Nanobody Variants Against a Winged Helix-Turn-Helix Transcriptional Regulator from Mesorhizobium

Target (winged helix-turn-helix transcriptional regulator, possibly one domain of it), numbered from its first residue: MNPEKPSIHAPSAELLAAMANEKRLLALMILADGEISVSDLAPRLGLSNSALSQHLGMMRESGLVTRRQERHKAYYSCTDLALKVLELLDWLVERKTLPGRDHHP
Starting design (a nanobody), numbered sequentially the same way: QVQLVESGGGLVQAGGSLRLSCAASGIDVVLFTMAWYRQDPGKQRALVARILNKKTIYYDDSVKGRFTISRDNAKNTVHLQMNSLKPEDTAVYYCNALNLLTITDYWGQGTQVTVSS

Predicted structure:
């Protein structure tokens, strides 16, 4: 076993890391229902505009959101990739919480 | 304090329509997967319809084409439009809100739907 491995570029792991945050997941859920500006989204998440912009930047680099600039406002939307990820998460969580799915607690 | 309050149930003849409503308080419905379940006596609750967002909606095969789930984020409500009702649609219908982050859910009290022949 080699305890010191060369660094590799891991786009799949980077995508998962971009989603592994409560505020980013909440942002995606809101964005999945429609385009919204940073200034309108930030207070809904309890974030400053600056903090939200950093989260959105990470998600944009991973292909989870797109950005549209209109004068002095940046608007964000979910991509189809983000919608698929939310669908998968919903499927996984739904299987864990519904009555009758687990007969062996 | 989270509350889900269903309304719109009742007695209707086969072929008729009902519109169920679920008014939510203490949560923002856009942050939840919202669903309608039904329960027959002595059975577990069964999924009827669920809505994650405008583009992601699921229906049980038995209701496809007859029932429509929708969400009104501004009014913080979820609806189930039930058309072409059949006697086998008779059940108690429950609203469910699933928090994807905490893996917890909330249930309403249920509303009775009875479809007569």
């Amino acid at each position: 076993m080699n305890p010191e491995k060369p660094s590799i570029h891991a786009p799949s792991a980077e995508l998962l890391a971009a989603m592994a945050n409560e505020k980013r997941l909440l942002a995606l859920m809101i964005l999945a229902d429609g385009e919204i500006s940073v200034s309108d989204l930030a207070p809904r998440l309890g974030l400053s505009n600056s903090a939200l912009s950093q989260h959105l930047g990470m998600m944009r680099e991973s292909g989870l959101v797109t950005r549209r600039q209109e004068r002095h406002k940046a608007y964000y939307s979910c991509t189809d990739l983000a919608l698929k990820v939310l669908e998968l998460l919903d499927w996984l969580v739904e299987r864990k919480t519904l009555p009758g799915r687990d007969h062996h607690p | 304090q989270v509350q889900l309050v269903e309304s719109g149930g009742g007695l209707v003849q086969a072929g008729g329509s009902l519109r169920l409503s679920c008014a939510a308080s203490g949560i923002d419905v856009v942050l939840f997967t919202m669903a309608w379940y039904r329960q027959d006596p002595g059975k577990q609750r069964a999924l009827v319809a669920r809505i994650l967002n405008k583009k992601t909606i699921y229906y049980d095969d038995s209701v496809k084409g007859r029932f429509t789930i929708s969400r009104d984020n501004a009014k913080n409500t979820v609806h189930l439009q039930m058309n072409s009702l059949k006697p086998e649609d008779t059940a108690v219908y429950y609203c469910n809100a699933l928090n994807l982050l905490t893996i917890t859910d909330y249930w309403g009290q249920g509303t009775q739907v009875t479809v007569s022949s």

Each effect reported below rests on how a structure prediction model rates the interface; the structures are computed too, and nothing here has been measured.

1. Q: The working design, for now the starting nanobody, has L101 in CDR3, where it nestles among the target's E22, L25, L26 and M29. Sort L101G into one of three bins: predicted stronger binder, weaker binder, or no change.
A: Weaker binder, by prediction. G101 makes no steady contact with the target. Glycine has no side chain, so the likely cost is the greasy contact that leucine supplied. L101 stays.

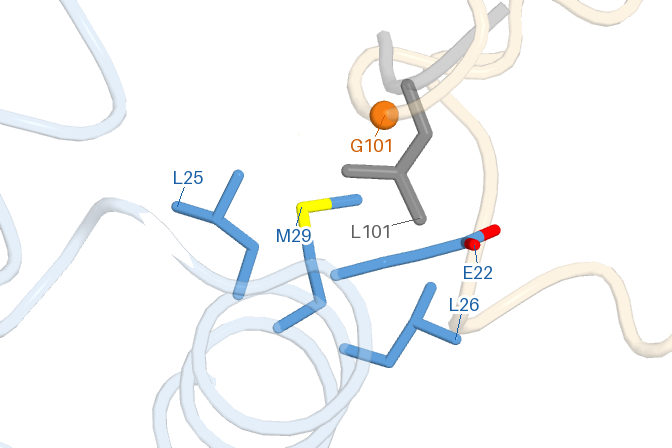
Close-up of L101G, with the old side chain gray, the new one orange and target residues E22, L25, L26 and M29 blue. Each close-up shows one of several predicted models, with close polar atoms joined by dashes; the text follows the consensus of the predictions, so the two can differ.

2. Q: Hey, R50Q+T104E: good idea or bad idea for predicted binding? R50, in CDR2, forms a salt bridge with the target's D90 and lies against E94. T104, in CDR3, only grazes T97.
A: Bad idea; modelled binding drops. Q50 keeps a hydrogen bond to D90, while E104 finds no steady partner. Uncharged glutamine cannot replace a salt bridge, which may be part of the cost, but the two replacements came together and their shares can't be separated. Neither is kept.

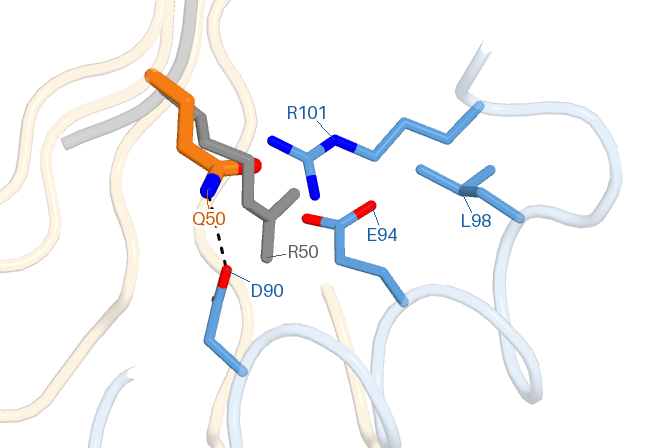
Close-up of R50Q, with target residues D90, E94, L98 and R101.

3. Q: Is predicted binding gained or reduced with L52P? L52 sits in CDR2 and rests against the target's L86 and D90.
A: Reduced, and by a wide margin. The model no longer settles on a placement it trusts, so there are no new contacts worth reading. Proline's rigid ring restricts the backbone and may disturb the loop, though the prediction can't confirm that. The working design keeps L52.

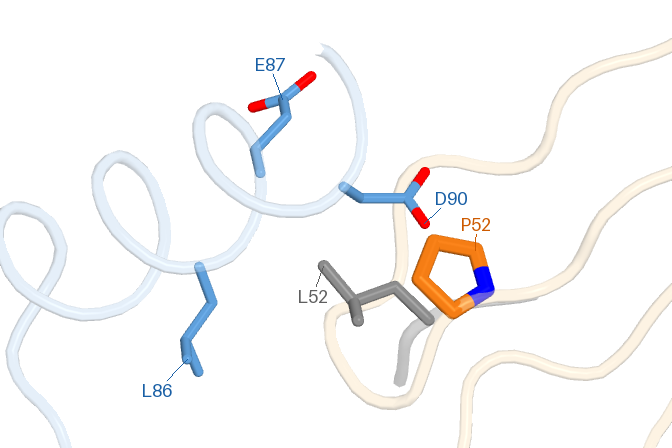
Close-up of L52P, with target residues L86, E87 and D90.

4. Q: Sort L31Y into a bin: stronger binder, weaker binder, or no change in the prediction. L31, in CDR1, touches the target's L26 and I30.
A: No change to speak of. Y31 still meets L26 and I30, adds M29, and its side chain hydrogen-bonds to the backbone of R44. Binder V30 meanwhile loses its contact with D33. The extra contacts look favorable but bring no predicted gain, and the contact list doesn't say why. L31 remains.

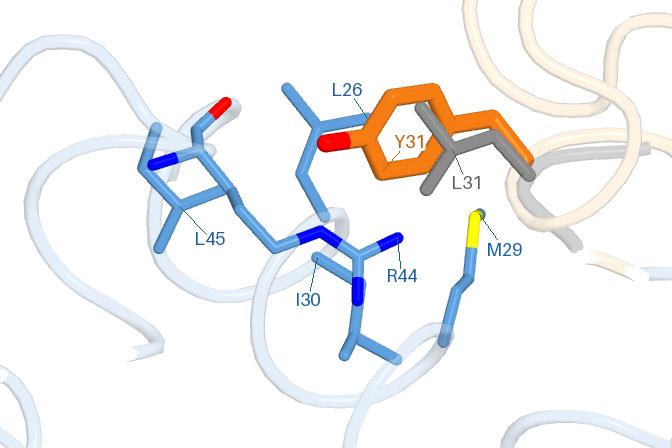
Close-up of L31Y, with target residues L26, M29, I30, R44 and L45.

5. Q: D105I: does it look like a good idea or a bad one for binding? D105, near the end of CDR3, brushes the target's T97 and L98 without settling on either.
A: Neither, really; expected binding holds steady. I105 does settle against both residues. Elsewhere, binder L52 leaves L86, T56 loses its hydrogen bond to E87, and binder L98 leaves T97. The new greasy contact is probably offset by those losses. The working design is unchanged.

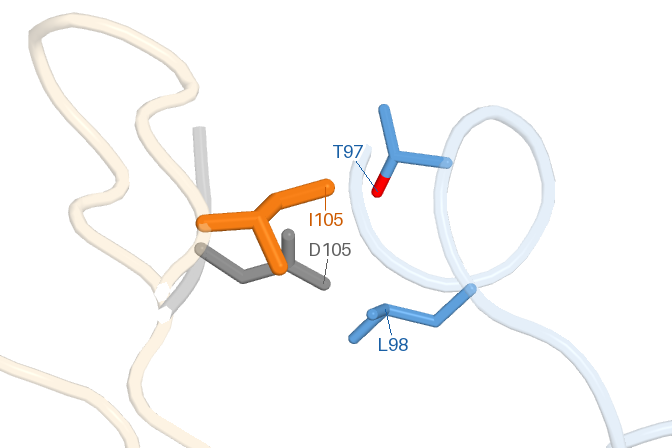
Close-up of D105I, with target residues T97 and L98.

6. Q: With I103K, is binding gained or reduced in the model? I103 is a CDR3 residue lying against the target's V93 and T97.
A: Neither; the prediction is about level. K103 keeps V93 but trades T97 for K96, placing two positive charges near each other. Three contacts also vanish elsewhere: T56 with E87 (a hydrogen bond), binder L98 with T97, and L101 with M29. All of this would suggest a penalty, so the contacts don't explain the steady result. I103 stays.

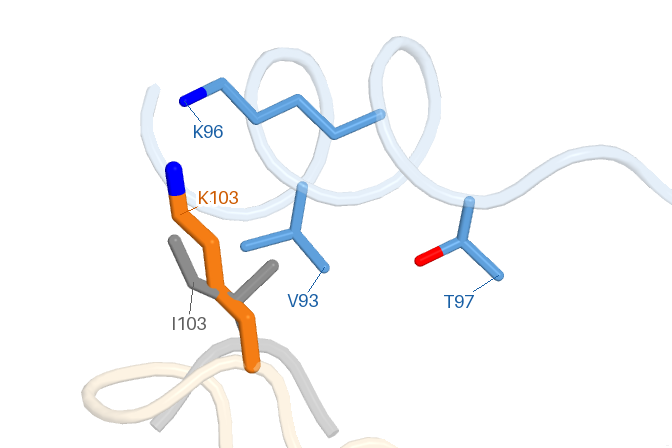
Close-up of I103K, with target residues V93, K96 and T97.

7. Q: Which bin suits V30S+T33Q: predicted stronger, weaker, or unchanged? Both positions are in CDR1. V30 lies against the target's I30 and D33; T33 hydrogen-bonds to D90 and rests on it.
A: Unchanged, as far as the prediction can tell. S30 hydrogen-bonds to R44, and Q33 keeps the bond to D90 while also touching E94. The whole pose shifts: T56 now meets D90 but loses its hydrogen bond to E87, binder L98 leaves T97, and L100 leaves D90. New polar contacts may be balancing lost greasy ones. Neither replacement is adopted.

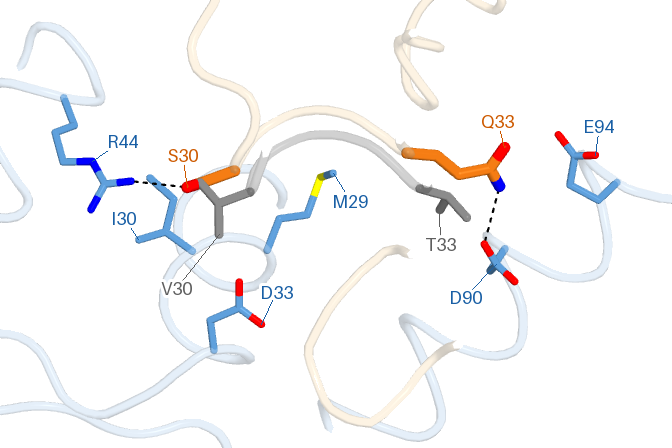
Close-up of V30S+T33Q, with target residues M29, I30, D33, R44, D90 and E94.

8. Q: Back to CDR1, where L31 touches the target's L26 and I30. Hey, L31G: good idea or bad idea for expected binding?
A: Bad idea; predicted affinity falls. G31 makes only passing contact with L26 and M29, and binder L98 loses T97 as well. The simplest inference is that this greasy patch needs a side chain to cover it, and glycine has none. L31 is retained.

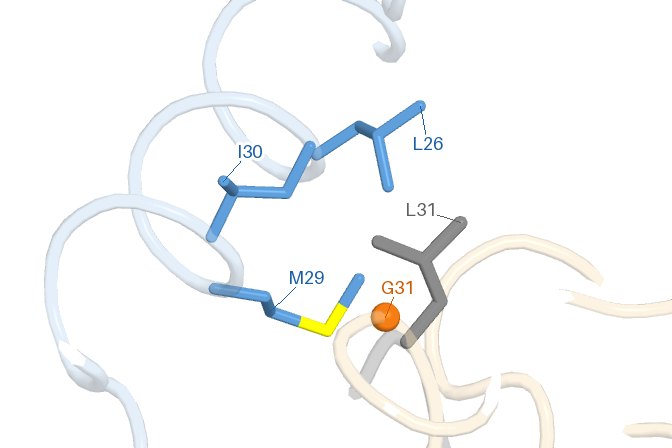
Close-up of L31G, with target residues L26, M29 and I30.

9. Q: Is modelled binding gained or reduced with T33D? T33 hydrogen-bonds to the target's D90 and lies against it.
A: Neither; it comes out about the same. The new aspartate still lies against D90, now with two negative charges close together. Y58 gains a hydrogen bond to E87, while T56 loses its own to that residue and L101 loses M29. Like charges should repel, so something must compensate, but the contacts don't show clearly what. T33 stays.

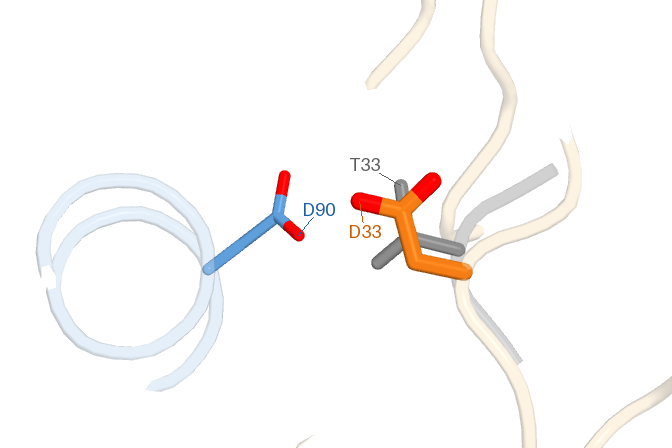
Close-up of T33D, with target residue D90.

10. Q: Sort N53L+K54N by predicted effect: stronger binder, weaker binder, or no change. These are CDR2 neighbors. N53 touches the target's A32. K54 is tied to D33 twice, by a hydrogen bond from its own backbone and another from its side chain to D33's backbone, and it also lies against D33.
A: Weaker binder. L53 reaches M29, and N54 turns to L83 and E87, hydrogen-bonding to the backbone of the first and to the second. Y58 also gains a hydrogen bond to E87. In exchange, L31 swaps L26 for M29, R50 leaves E94 and L52 leaves L86. Losing a positive charge beside acidic D33 may hurt, but the pair can't be untangled. Both old residues stay.

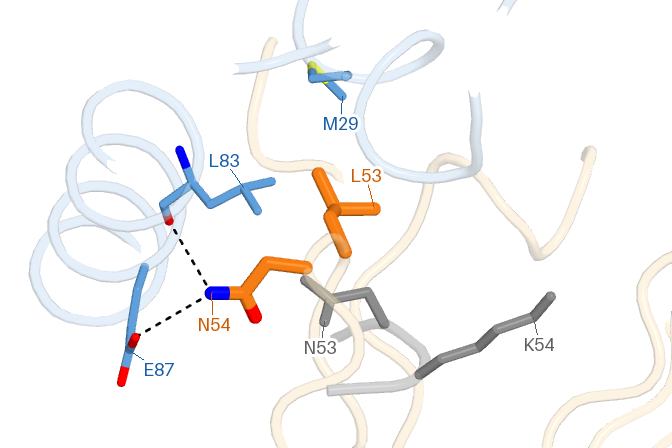
Close-up of N53L+K54N, with target residues M29, L83 and E87 and the old binder laid onto the new pose.

11. Q: A good idea or a bad idea for predicted binding: L101R+I103H? In CDR3, L101 is surrounded by the target's E22, L25, L26 and M29, while I103 meets V93 and T97.
A: Neither; the model sees binding hold steady. R101 keeps E22, L25 and L26 and forms a salt bridge with E22. H103 keeps V93 and adds K96, with a hydrogen bond. M29 and T97 drop out of those two contact sets, L52 leaves L86, and binder L98 leaves T97. The new salt bridge may be paying for lost greasy contact. The pair is not carried forward.

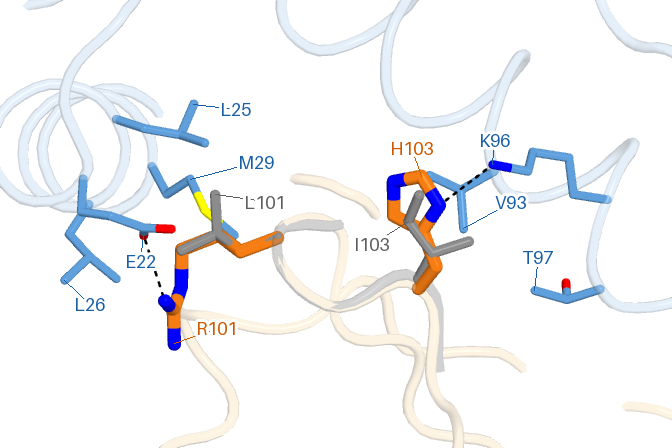
Close-up of L101R+I103H, with target residues E22, L25, L26, M29, V93, K96 and T97.

12. Q: Is binding predicted to be gained or reduced with L31F? The leucine in the working design still touches the target's L26 and I30.
A: Gained. F31 covers L26, M29, I30 and L45, even though V30 loses D33 and binder L98 loses T97. A large, wholly greasy ring probably suits this greasy patch; tyrosine, similar but with a polar hydroxyl, only broke even here. F31 is carried forward into the working design.

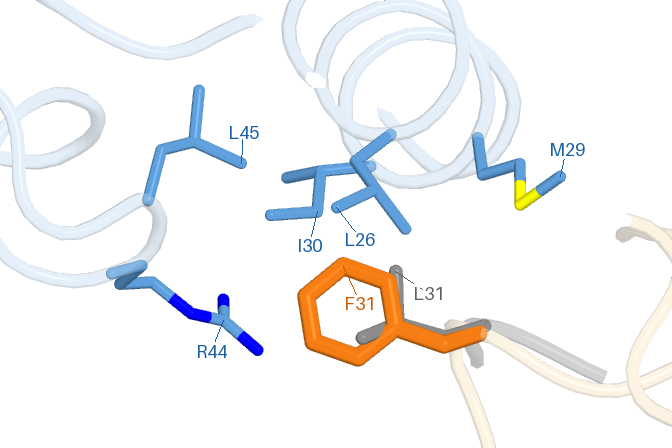
Close-up of L31F, with target residues L26, M29, I30, R44 and L45.

13. Q: Next door to F31, V30 now touches only the target's I30. Into which bin does V30I go: predicted stronger binder, weaker binder, or no change?
A: No change. The new isoleucine touches the same single target residue. It is only slightly larger than valine, and the added bulk seems to reach nothing new. V30 stays.

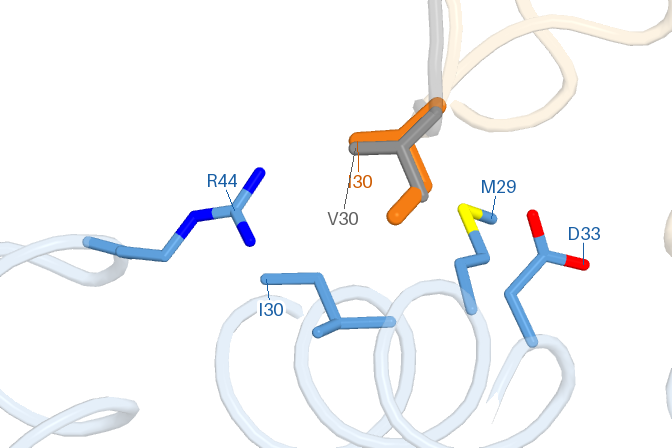
Close-up of V30I, with target residues M29, I30, D33 and R44.

14. Q: Hey, T56S+T102R: good idea or bad idea, going by the model? T56, in CDR2, hydrogen-bonds to the target's E87 and lies against it. T102, in CDR3, has no steady target contact.
A: Good idea; predicted affinity rises. S56 keeps both interactions with E87, and R102 still has no steady target contact. The gains appear elsewhere: Y58 meets E87, binder L98 meets T97, and W107 meets the target's L98. Nothing at the two changed positions explains the improvement, and no variant tests them apart. S56 and R102 both join the working design.

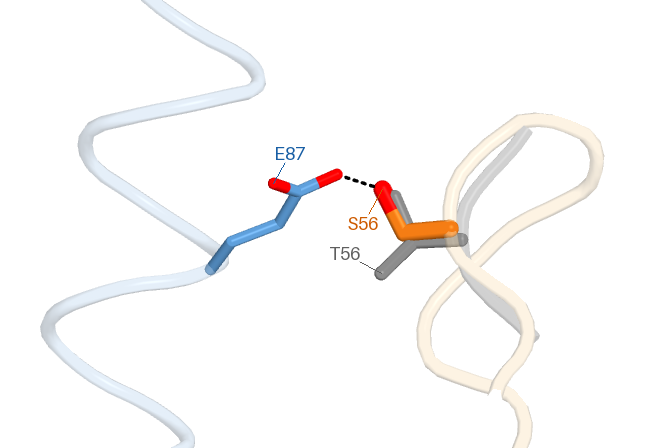
Close-up of T56S, with target residue E87.

15. Q: What does the model expect from T33I+K55Y, binding gained or reduced? T33 hydrogen-bonds to the target's D90 and rests on it; K55, in CDR2, lies against L83.
A: Reduced. I33 still touches D90 but without the hydrogen bond, and Y55 still touches L83. Further off, F31 loses M29, Y37 loses the target's R101, and L52 loses E87. Isoleucine's side chain cannot hydrogen-bond, a plausible part of the cost, though K55Y may share the blame. Both old residues remain.

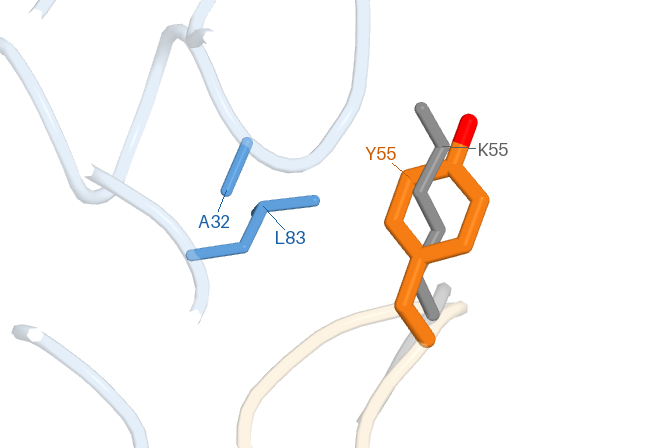
Close-up of K55Y, with target residues A32 and L83.

16. Q: L100, in CDR3, sits among the target's M29, L89, D90 and V93. Sort L100G: predicted stronger, weaker, or no change?
A: Weaker, by a large margin. G100 manages only a light touch on V93. Y37 also loses the target's R101, and W107 loses the target's L98. Removing the side chain most likely leaves a gap where leucine met several residues at once. L100 stays.

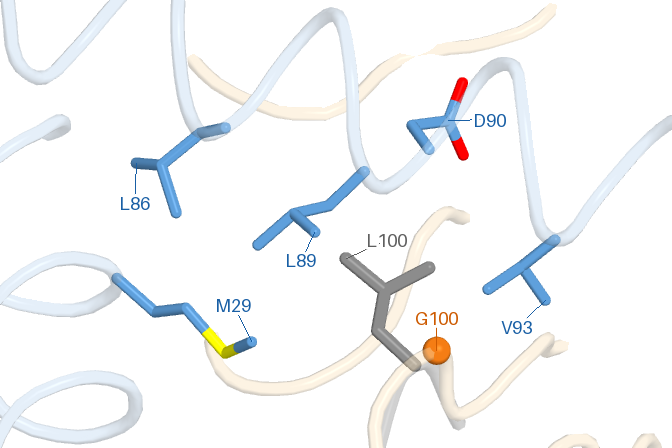
Close-up of L100G, with target residues M29, L86, L89, D90 and V93.

17. Q: T104L: good idea or bad idea for computed binding? T104 makes only slight contact with the target's T97.
A: Bad idea; binding is predicted to drop. L104 has no steady target contact at all. Y58 loses E87, L100 loses V93, and W107 loses the target's L98. A greasy side chain that finds no partner probably earns nothing, though this doesn't explain the losses elsewhere. T104 is kept.

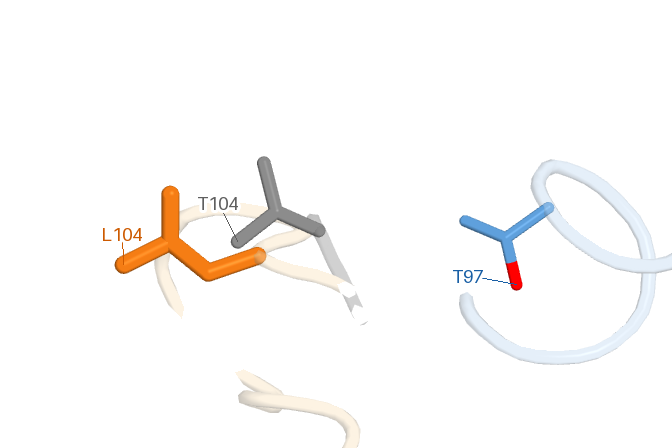
Close-up of T104L, with target residue T97.

18. Q: Is predicted binding gained or reduced with L101K? L101 still sits among the target's E22, L25, L26 and M29.
A: Reduced, and heavily. K101 forms a salt bridge with E22 and touches L26, but L25 and M29 are lost. Y58 also leaves E87, L100 leaves L89, and W107 leaves the target's L98. The salt bridge apparently can't repay the lost greasy contact. Arginine held level here earlier, but it kept L25, came with I103H and was tried on a different working design. L101 stays.

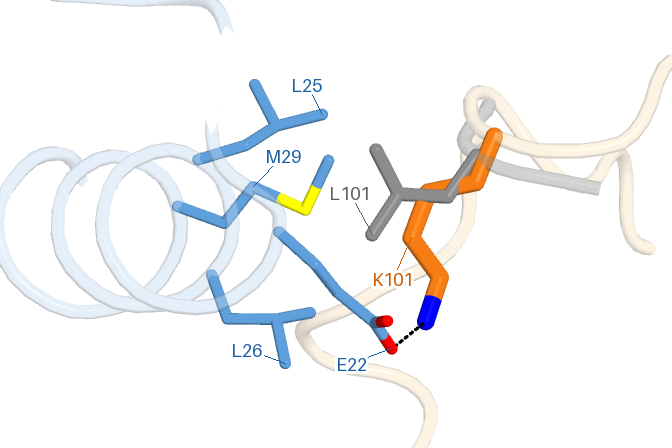
Close-up of L101K, with target residues E22, L25, L26 and M29.

The best design by prediction is therefore the starting nanobody with L31F and T56S+T102R: QVQLVESGGGLVQAGGSLRLSCAASGIDVVFFTMAWYRQDPGKQRALVARILNKKSIYYDDSVKGRFTISRDNAKNTVHLQMNSLKPEDTAVYYCNALNLLRITDYWGQGTQVTVSS

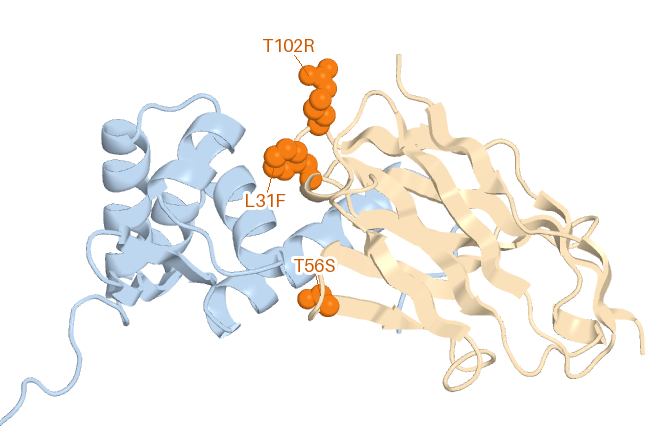
The whole final complex, with the target pale blue, the binder pale orange, and the side chains that differ from the start shown as orange spheres.

What this target wants from a binder

The predictions favor greasy side chains at the center of the interface. Binder L100, among M29, L89, D90 and V93, and L101, among E22, L25, L26 and M29, should keep their bulk: glycine costs binding at both, and lysine at 101 costs a great deal. Arginine at 101 breaks even, but only alongside I103H. Position 31 favors a large, greasy ring over L26, M29 and I30: phenylalanine gains, tyrosine and leucine rank about level, and glycine loses. At position 52, avoid proline.

Around that center, the target offers acidic residues. The predictions favor keeping R50 opposite D90 and K54 beside D33, though each was replaced only together with another residue, so the evidence is suggestive. Position 33 tolerates aspartate, and also glutamine when paired with V30S; isoleucine lost ground, but in company with K55Y. A side chain that can hydrogen-bond is the safer choice there.

Some positions are forgiving. V30 accepts isoleucine, D105 accepts isoleucine, and I103 accepts lysine, all without a clear change. T104 is less so: leucine lowers predicted binding, and glutamate was part of a pair that did too. S56 with R102 is worth keeping as a pair, since neither has been tested alone.

The broader lesson is to fill the greasy patch first, keep charges that face opposite charges, and be wary of counting contacts: several variants here gained a contact without gaining predicted affinity.